# Tuning a minibinder against a bacterial acetyltransferase

The target is [ribosomal protein bS18]-alanine N-acetyltransferase from Burkholderiales, or possibly one domain of it. Its binding site spans strands, helices and loops, mixing aromatic and aliphatic side chains with charged ones.

Target sequence: MDLTLITPHYGRLGFADVDSILTIEERVYAHPWTRGNFTDSFSSGYEAFGFRGAEQDLFAYFVVMHILDELHLLNFAVDLPYQGQGYAKLLMDKLFTYAQEHASASILLEVRRSNVRAISVYEGAGFAAIGVRKGYYPAHDNQREDAIVMRRIC

Starting binder, 67 residues: MKKLTLSQQQQIQKLTRMSKEEAKRYIRNNPDFSEELKAELIEAAEDPLDIIAVMLKNQGLKPRADI

The predicted pose of the binder on its target:
């Protein structure tokens, strides 16, 4: 289904948006980033962008870091009510445009090995698995889960 | 709490532009890095992606693109 119910407003996010970001982050992730993670990211010069609806409610975002000519996608989220409606693809398209505008040679990301759906989505968007970070993420029962490192050549 | 300063983050990012031998010398001689951080960075010095992974770990960040 490719029906968009609203036209999203894309824009840069900053320190003033941390409360809105955390509300989404804590709703969609079992192991969310903390407030400190977001504020430290902004202090470190990492950039964030997102979608707002007509009432200016933030509902999706990504966070990126520049490393030489590579762009590292550090976080990506779509709020629960907006999932399954194509907004992740739209926001990924914004990420690809951003990478092009900054002459990035590639985009790098990490994703849980068990998240087969996300890996498939990223493969369809031109990412390929290039490595594994063993035991990278927390999982159930005090266990750890591997991260798959994926890269898209731009 | 073992949080990197902004200066330490910038110094670690510079390592990605050095040869591995230059990076190892820079790490070994850097008074701003703890011995534990030096050991992690030297192990990672073969690959800029591993260097950045060490930096993010010491910032308390785990990158994640789970959609």
């Amino acid at each position: 289904m490719d029906l968009t119910l609203i036209t999203p407003h894309y824009g840069r996010l900053g320190f003033a948006d941390v409360d809105s970001i955390l509300t989404i982050e804590e709703r969609v992730y079992a192991h969310p980033w903390t407030r400190g993670n977001f504020t430290d990211s902004f202090s470190s010069g990492y950039e964030a962008f997102g979608f707002r609806g007509a009432e200016q409610d933030l509902f999706a975002y990504f966070v990126v870091m520049h490393i030489l000519d590579e762009l590292h996608l550090l976080n990506f989220a779509v709020d629960l009510p907006y999932q399954g409606q194509g907004y992740a693809k739209l926001l990924m398209d914004k990420l690809f445009t951003y990478a092009q505008e900054h002459a990035s040679a590639s985009i790098l990301l990490e994703v849980r090995r068990s998240n087969v759906r996300a890996i498939s989505v990223y493969e369809g968007a031109g990412f390929a698995a290039i490595g594994v970070r063993k035991g990278y993420y927390p999982a159930h029962d005090n266990q750890r889960e591997d991260a798959i490192v994926m890269r898209r050549i731009c | 709490m073992k949080k990197l300063t902004l200066s330490q983050q910038q110094q670690i990012q510079k390592l990605t532009r050095m040869s591995k031998e230059e990076a190892k010398r820079y790490i070994r001689n850097n008074p701003d890095f703890s011995e534990e951080l030096k050991a992690e960075l030297i192990e990672a010095a073969e690959d800029p992606l591993d260097i950045i992974a060490v930096m993010l770990k010491n910032q308390g960040l785990k990158p994640r693109a789970d959609i």

The starting binder meets this site with helices 1 and 4 and a tail running from Gly60 to Ile67. Every structure and binding change described here is a computational prediction, not an experimental observation. Each mutant is built on the best design so far and compared with it.

## 1. Leu61Phe + Ile67Val

The predicted verdict on Leu61Phe + Ile67Val is an impaired binder. Phe61 keeps leucine's contacts with target Trp33, Asn37 and Tyr46 and adds Leu74. Val67 still sits against target Phe76, Ala118, Val121 and Tyr122, gaining a backbone hydrogen bond to Arg117. These contacts do not explain the decline.

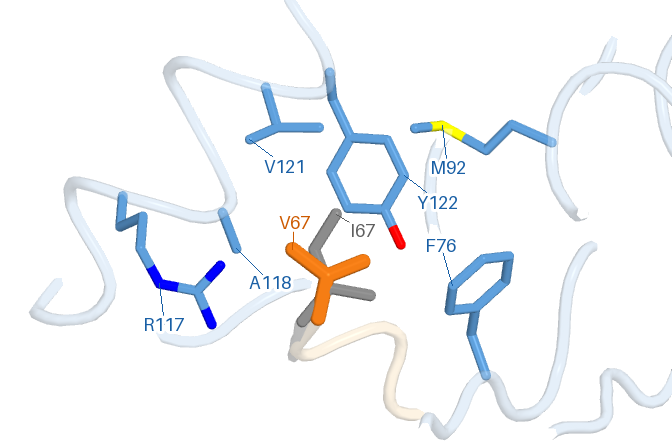
Ile67Val near target Phe76, Val121 and Tyr122, with the old side chain gray, the new one orange and target residues blue. Dashes in these pictures mark polar contacts in a single prediction; only those that persist from model to model count as bonds in the text.

## 2. Leu49Ile + Pro63Leu + Ile67Phe

With Leu49Ile + Pro63Leu + Ile67Phe, the binder is predicted to hold the target far less firmly. Originally, Leu49 touches target Leu108, Pro63 lies against target Leu74 and Tyr136, and Ile67 occupies a hydrophobic pocket. Phenylalanine may overfill that pocket, but the mutant cannot be placed reliably.

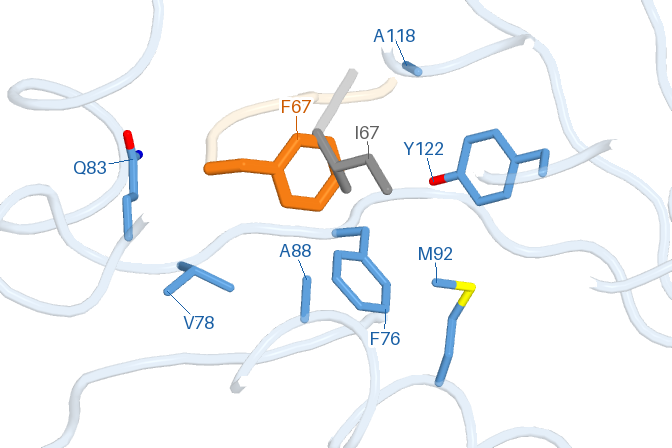
Ile67Phe, overlaid on the earlier design's pose, near target Phe76, Met92 and Tyr122.

## 3. Thr16Glu + Ile52Leu + Ala65Trp

Here Thr16Glu + Ile52Leu + Ala65Trp sharply lowers predicted binding. Thr16 and Ile52 start beside target Ile67, while Ala65 nestles among target Leu73, Leu109 and Tyr122. No dependable pose emerges. Tryptophan plausibly outgrows alanine's space, though the other edits may contribute.

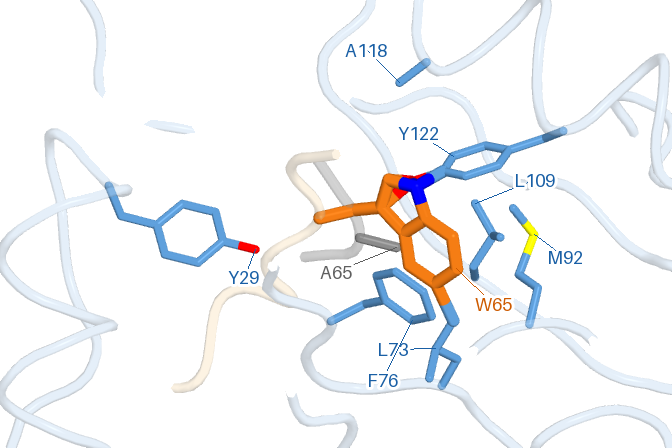
Ala65Trp among target Leu73, Leu109 and Tyr122.

## 4. Asp50Trp + Gly60Ala + Lys62Leu

Asp50Trp + Gly60Ala + Lys62Leu amounts to a large predicted setback. It removes Asp50's salt bridge to target Arg133, restricts a flexible backbone that bonds to target Asn37, and replaces the lysine beside target Tyr136. The resulting pose is uncertain, and no single edit can be blamed.

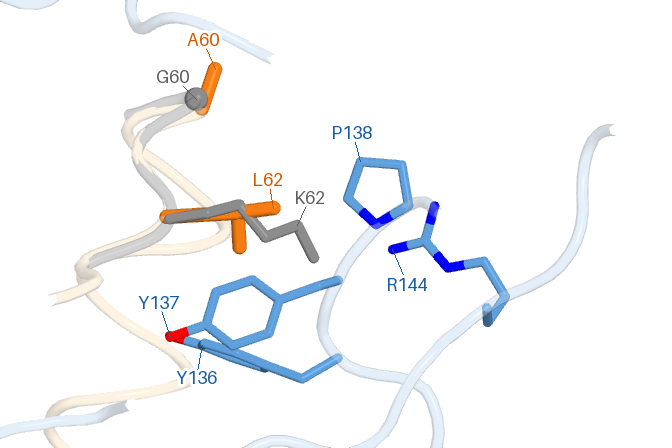
Lys62Leu and Gly60Ala, shown with target Tyr136, Tyr137 and Arg144.

## 5. Lys62Ile

Predicted affinity increases following Lys62Ile. The lysine hydrogen-bonds to the backbone of target Tyr136, but also brings positive charge close to target Arg144. Isoleucine gives up that bond and rests against both Tyr136 and Tyr137. Less repulsion and more hydrophobic contact probably account for the gain, and the edit is carried forward.

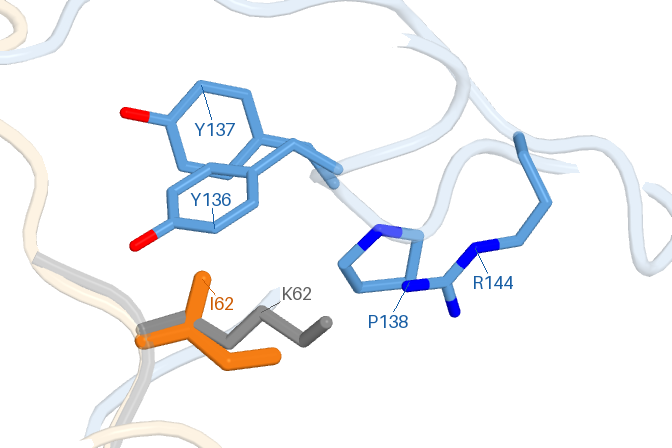
Lys62Ile beside target Tyr136, Tyr137 and Arg144.

## 6. Arg64Gln + Asp66Asn

The computed verdict on Arg64Gln + Asp66Asn is a severely impaired binder. At position 64, a salt bridge to target Glu25 becomes a hydrogen bond. Position 66 abandons target Arg112 and Asn115 for Val28, Phe76, Val78 and Gln83, and binder Ala65 loses its backbone pairing with target Glu110. Either edit could drive this apparent shift of the tail.

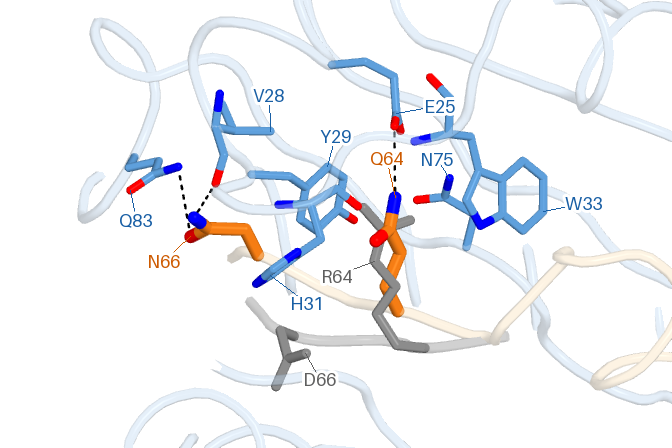
Arg64Gln and Asp66Asn with target Glu25, Val28, Tyr29 and Gln83.

## 7. Ala65Glu + Ile67Tyr

With Ala65Glu + Ile67Tyr, the expected grip on the target is much weaker. Both original residues sit in largely hydrophobic surroundings beside target Tyr122. Larger, more polar replacements may be hard to bury there, although there is no trustworthy pose to check.

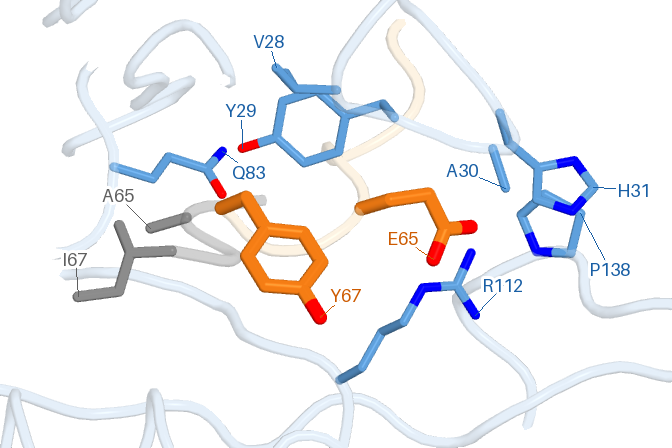
Ala65Glu and Ile67Tyr, overlaid on the earlier design's pose, with target Tyr29, Gln83 and Arg112.

## 8. Ile52Asn + Ala53Arg

Here Ile52Asn + Ala53Arg greatly lowers modelled binding. In helix 4, Asn52 keeps the contact with target Ile67 and adds a hydrogen bond to His72. Where Ala53 only grazes target Arg133, Arg53 sets a like charge beside it while reaching target Tyr136. Repulsion, the cost of burying an amide, or both may outweigh the new contacts.

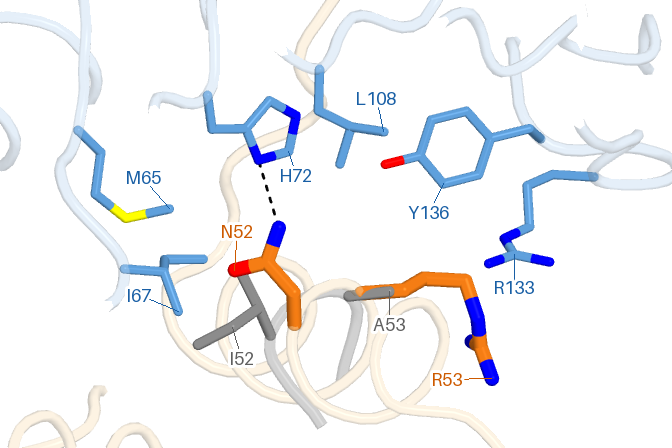
Ile52Asn and Ala53Arg near target Ile67, His72, Arg133 and Tyr136.

## 9. Lys3Arg + Pro63Leu

Lys3Arg + Pro63Leu is a major setback in the predictions. Position 3 goes from brushing target Asn37 and Asp40 to having no lasting contact. Leu63 keeps target Leu74 but trades packing against Tyr136 for Glu110, and its neighbours' contacts shift too. Proline's rigid ring may help shape the tail.

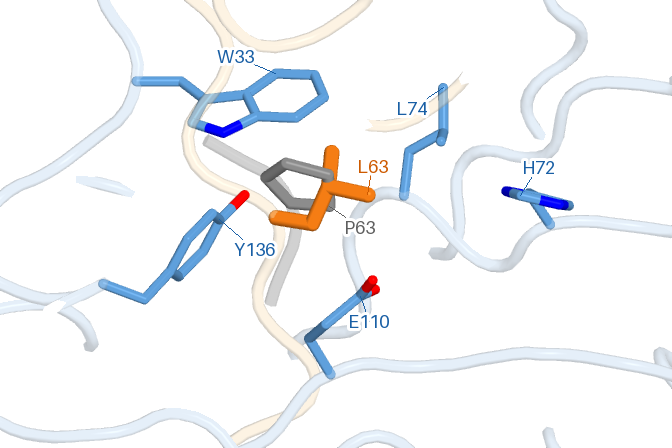
Pro63Leu among target Leu74, Glu110 and Tyr136.

## 10. Leu49Asp

Computed affinity decreases following Leu49Asp. Helix 4 loses its hydrophobic contact with target Leu108. The aspartate gains a salt bridge to target Arg151 but also approaches the negative Glu70, so the new attraction probably fails to repay the repulsion and lost packing.

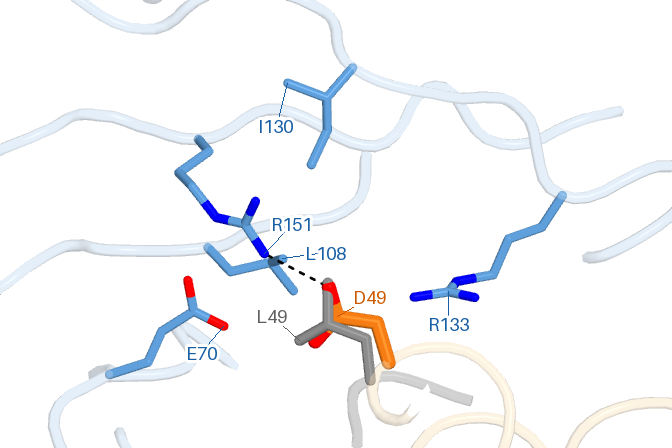
Leu49Asp near target Glu70, Leu108 and Arg151.

## 11. Arg64Phe

The predicted verdict on Arg64Phe is a greatly impaired binder. The ring lies against target Tyr29, His31, Pro32, Trp33 and Tyr137, but cannot replace arginine's salt bridge to Glu25 or hydrogen bond to Asn75. Despite its aromatic lining, this spot seems to need a polar partner.

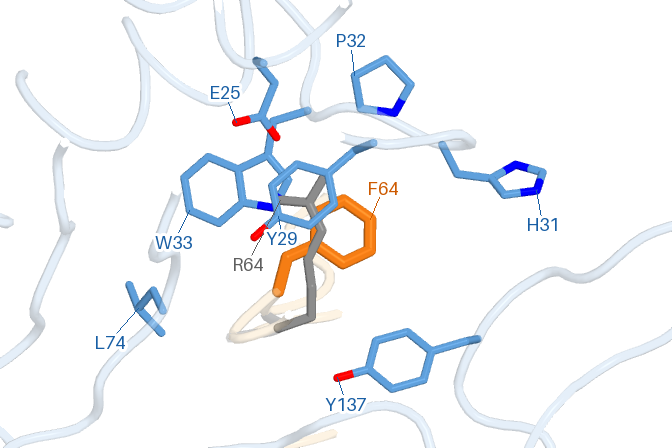
Arg64Phe among target Glu25, Tyr29, Trp33 and Tyr137.

## 12. Gln8Lys + Gln9Arg + Arg64Gln

With Gln8Lys + Gln9Arg + Arg64Gln, the binder is predicted to hold the target more firmly. In helix 1, previously unengaged position 8 now touches target Ser44. Position 9 expands from a hydrogen bond with Ser44 to packing against target Gly45 and Tyr46 and bonding to the His66 backbone.

Gln64 loses the salt bridge but, unlike phenylalanine, hydrogen-bonds to target Glu25. Glutamine is evidently tolerated here, which casts suspicion on Asp66Asn in mutant 6. The three edits share the credit and are all carried forward.

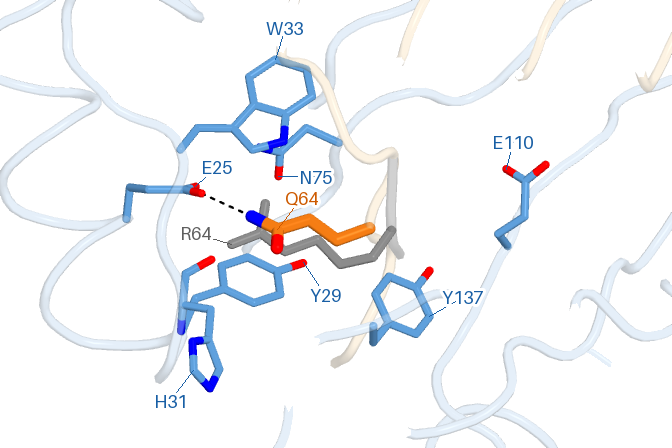
Arg64Gln beside target Glu25, Tyr29 and Trp33.

## 13. Ile52Val + Asp66Asn

Here Ile52Val + Asp66Asn steeply lowers predicted binding. Valine preserves isoleucine's contact with target His72, whereas Asn66 again leaves target Arg112 and Asn115 for Val28 and Gln83. The tail edit is the likelier cause.

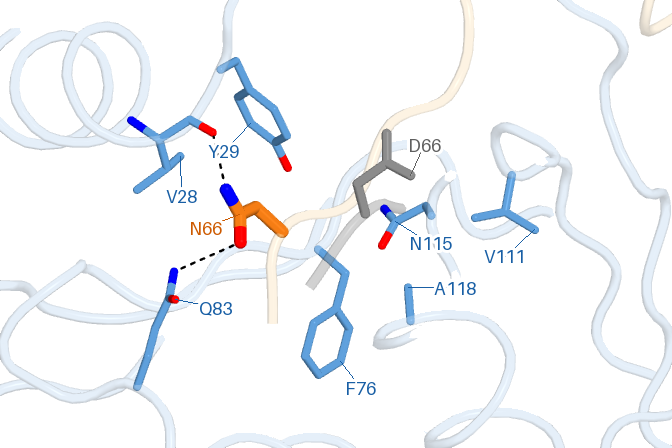
Asp66Asn with target Val28, Tyr29, Gln83 and Asn115.

## 14. Leu49Lys + Leu56Pro + Ile62Val

Leu49Lys + Leu56Pro + Ile62Val adds up to a large computed setback. Beforehand, Leu49's backbone bonds to target Arg133, Leu56 rests on target Tyr46 and Met65, and Ile62 meets target Tyr136 and Tyr137. Proline could disrupt helix 4 and lysine could repel Arg133, but without a reliable pose both remain guesses.

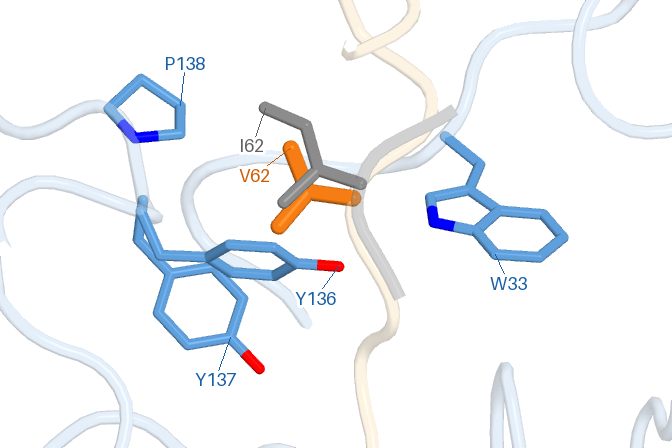
Ile62Val near target Trp33, Tyr136 and Tyr137.

## 15. Ser7Thr + Asp66Asn

Relative to the best design so far, predicted affinity decreases following Ser7Thr + Asp66Asn. Thr7 keeps serine's hydrogen bond to the backbone of target Ser44 and adds packing there. Asn66 once more loses the salt bridge to target Arg112, which probably outweighs that addition.

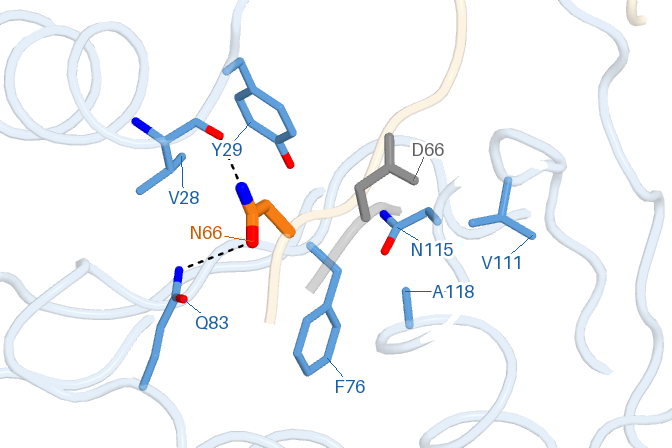
Asp66Asn near target Val28, Phe76, Gln83 and Asn115.

## 16. Asp66Asn

For Asp66Asn alone, the modelled verdict is a severely impaired binder. Asparagine is about the size of aspartate but neutral, and its new hydrogen bonds around target Val28 and Gln83 apparently cannot replace the links to Arg112 and Asn115. The charge likely anchors the tail. The milder decline in mutant 15 suggests that Thr7 cushions the loss.

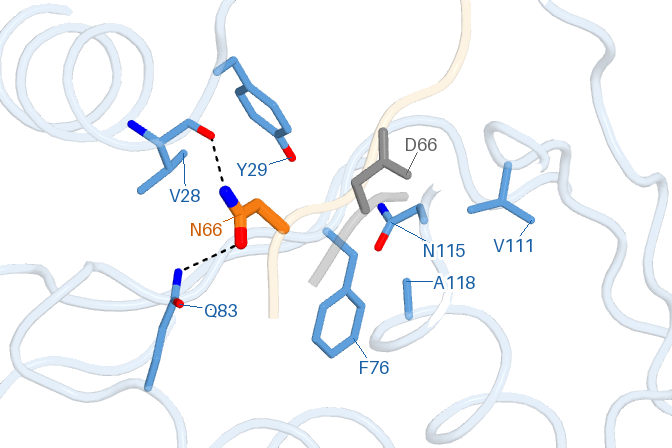
Asp66Asn among target Val28, Tyr29, Gln83 and Asn115.

## 17. Ser7Thr + Thr16Val

With Ser7Thr + Thr16Val, the binder is expected to hold the target more firmly. Thr7 again adds packing against target Ser44 while keeping its hydrogen bond. In helix 1, Thr16 touches target Ile67, and Val16 reaches Leu68 as well. Swapping a hydroxyl for a methyl plausibly suits that greasy patch. Either edit may contribute, and both are kept.

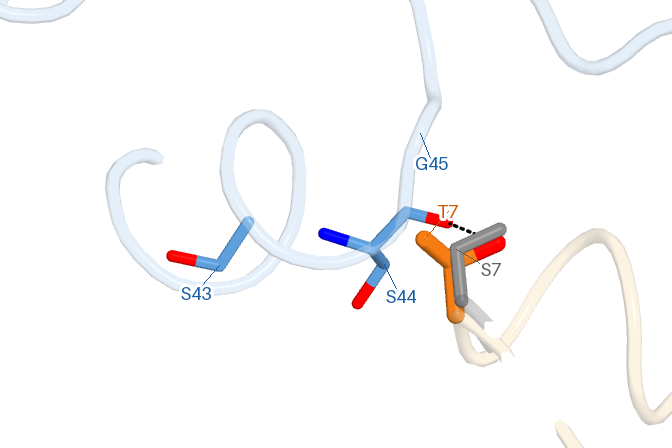
Ser7Thr beside target Ser43, Ser44 and Gly45.

## What this target wants

The best design overall carries Ser7Thr + Gln8Lys + Gln9Arg + Thr16Val + Lys62Ile + Arg64Gln and is predicted to bind far better than the start, with a confidently modelled interface.

Final sequence: MKKLTLTKRQQIQKLVRMSKEEAKRYIRNNPDFSEELKAELIEAAEDPLDIIAVMLKNQGLIPQADI

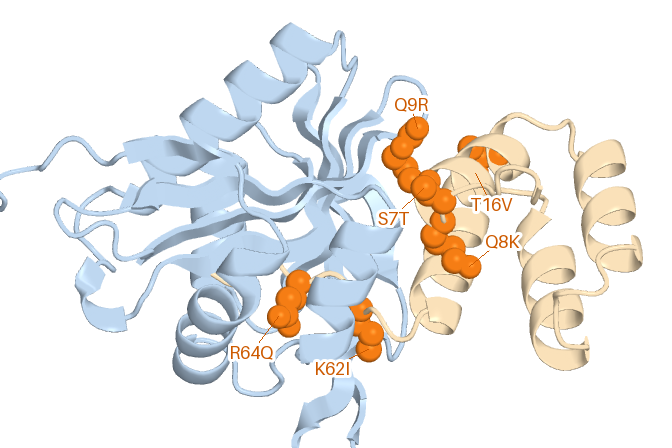
The final complex, with the target pale blue, the binder pale orange and side chains that differ from the start as orange spheres.

The predictions favor a closely fitted tail, where single edits give the clearest lessons. Position 66 needs aspartate facing target Arg112, position 64 a hydrogen-bond donor for target Glu25, and position 62 does better with hydrophobic isoleucine than with lysine near target Arg144. Combined edits suggest, less firmly, keeping the binder's Gly60, Leu61, Pro63, small Ala65 and aliphatic Ile67.

In helix 4, the predictions favor leucine over aspartate at 49 and, more tentatively, retaining Asp50, Ile52, Ala53 and Leu56. In and around helix 1, they favor Thr7, Lys8 and Arg9 along target residues 44 to 46, together with Val16 on target Ile67 and Leu68.

The changes to avoid are neutralizing Asp66, putting phenylalanine at 64 and, probably, adding bulk at 65 or 67, proline within helix 4, or positive charge beside the target's arginines.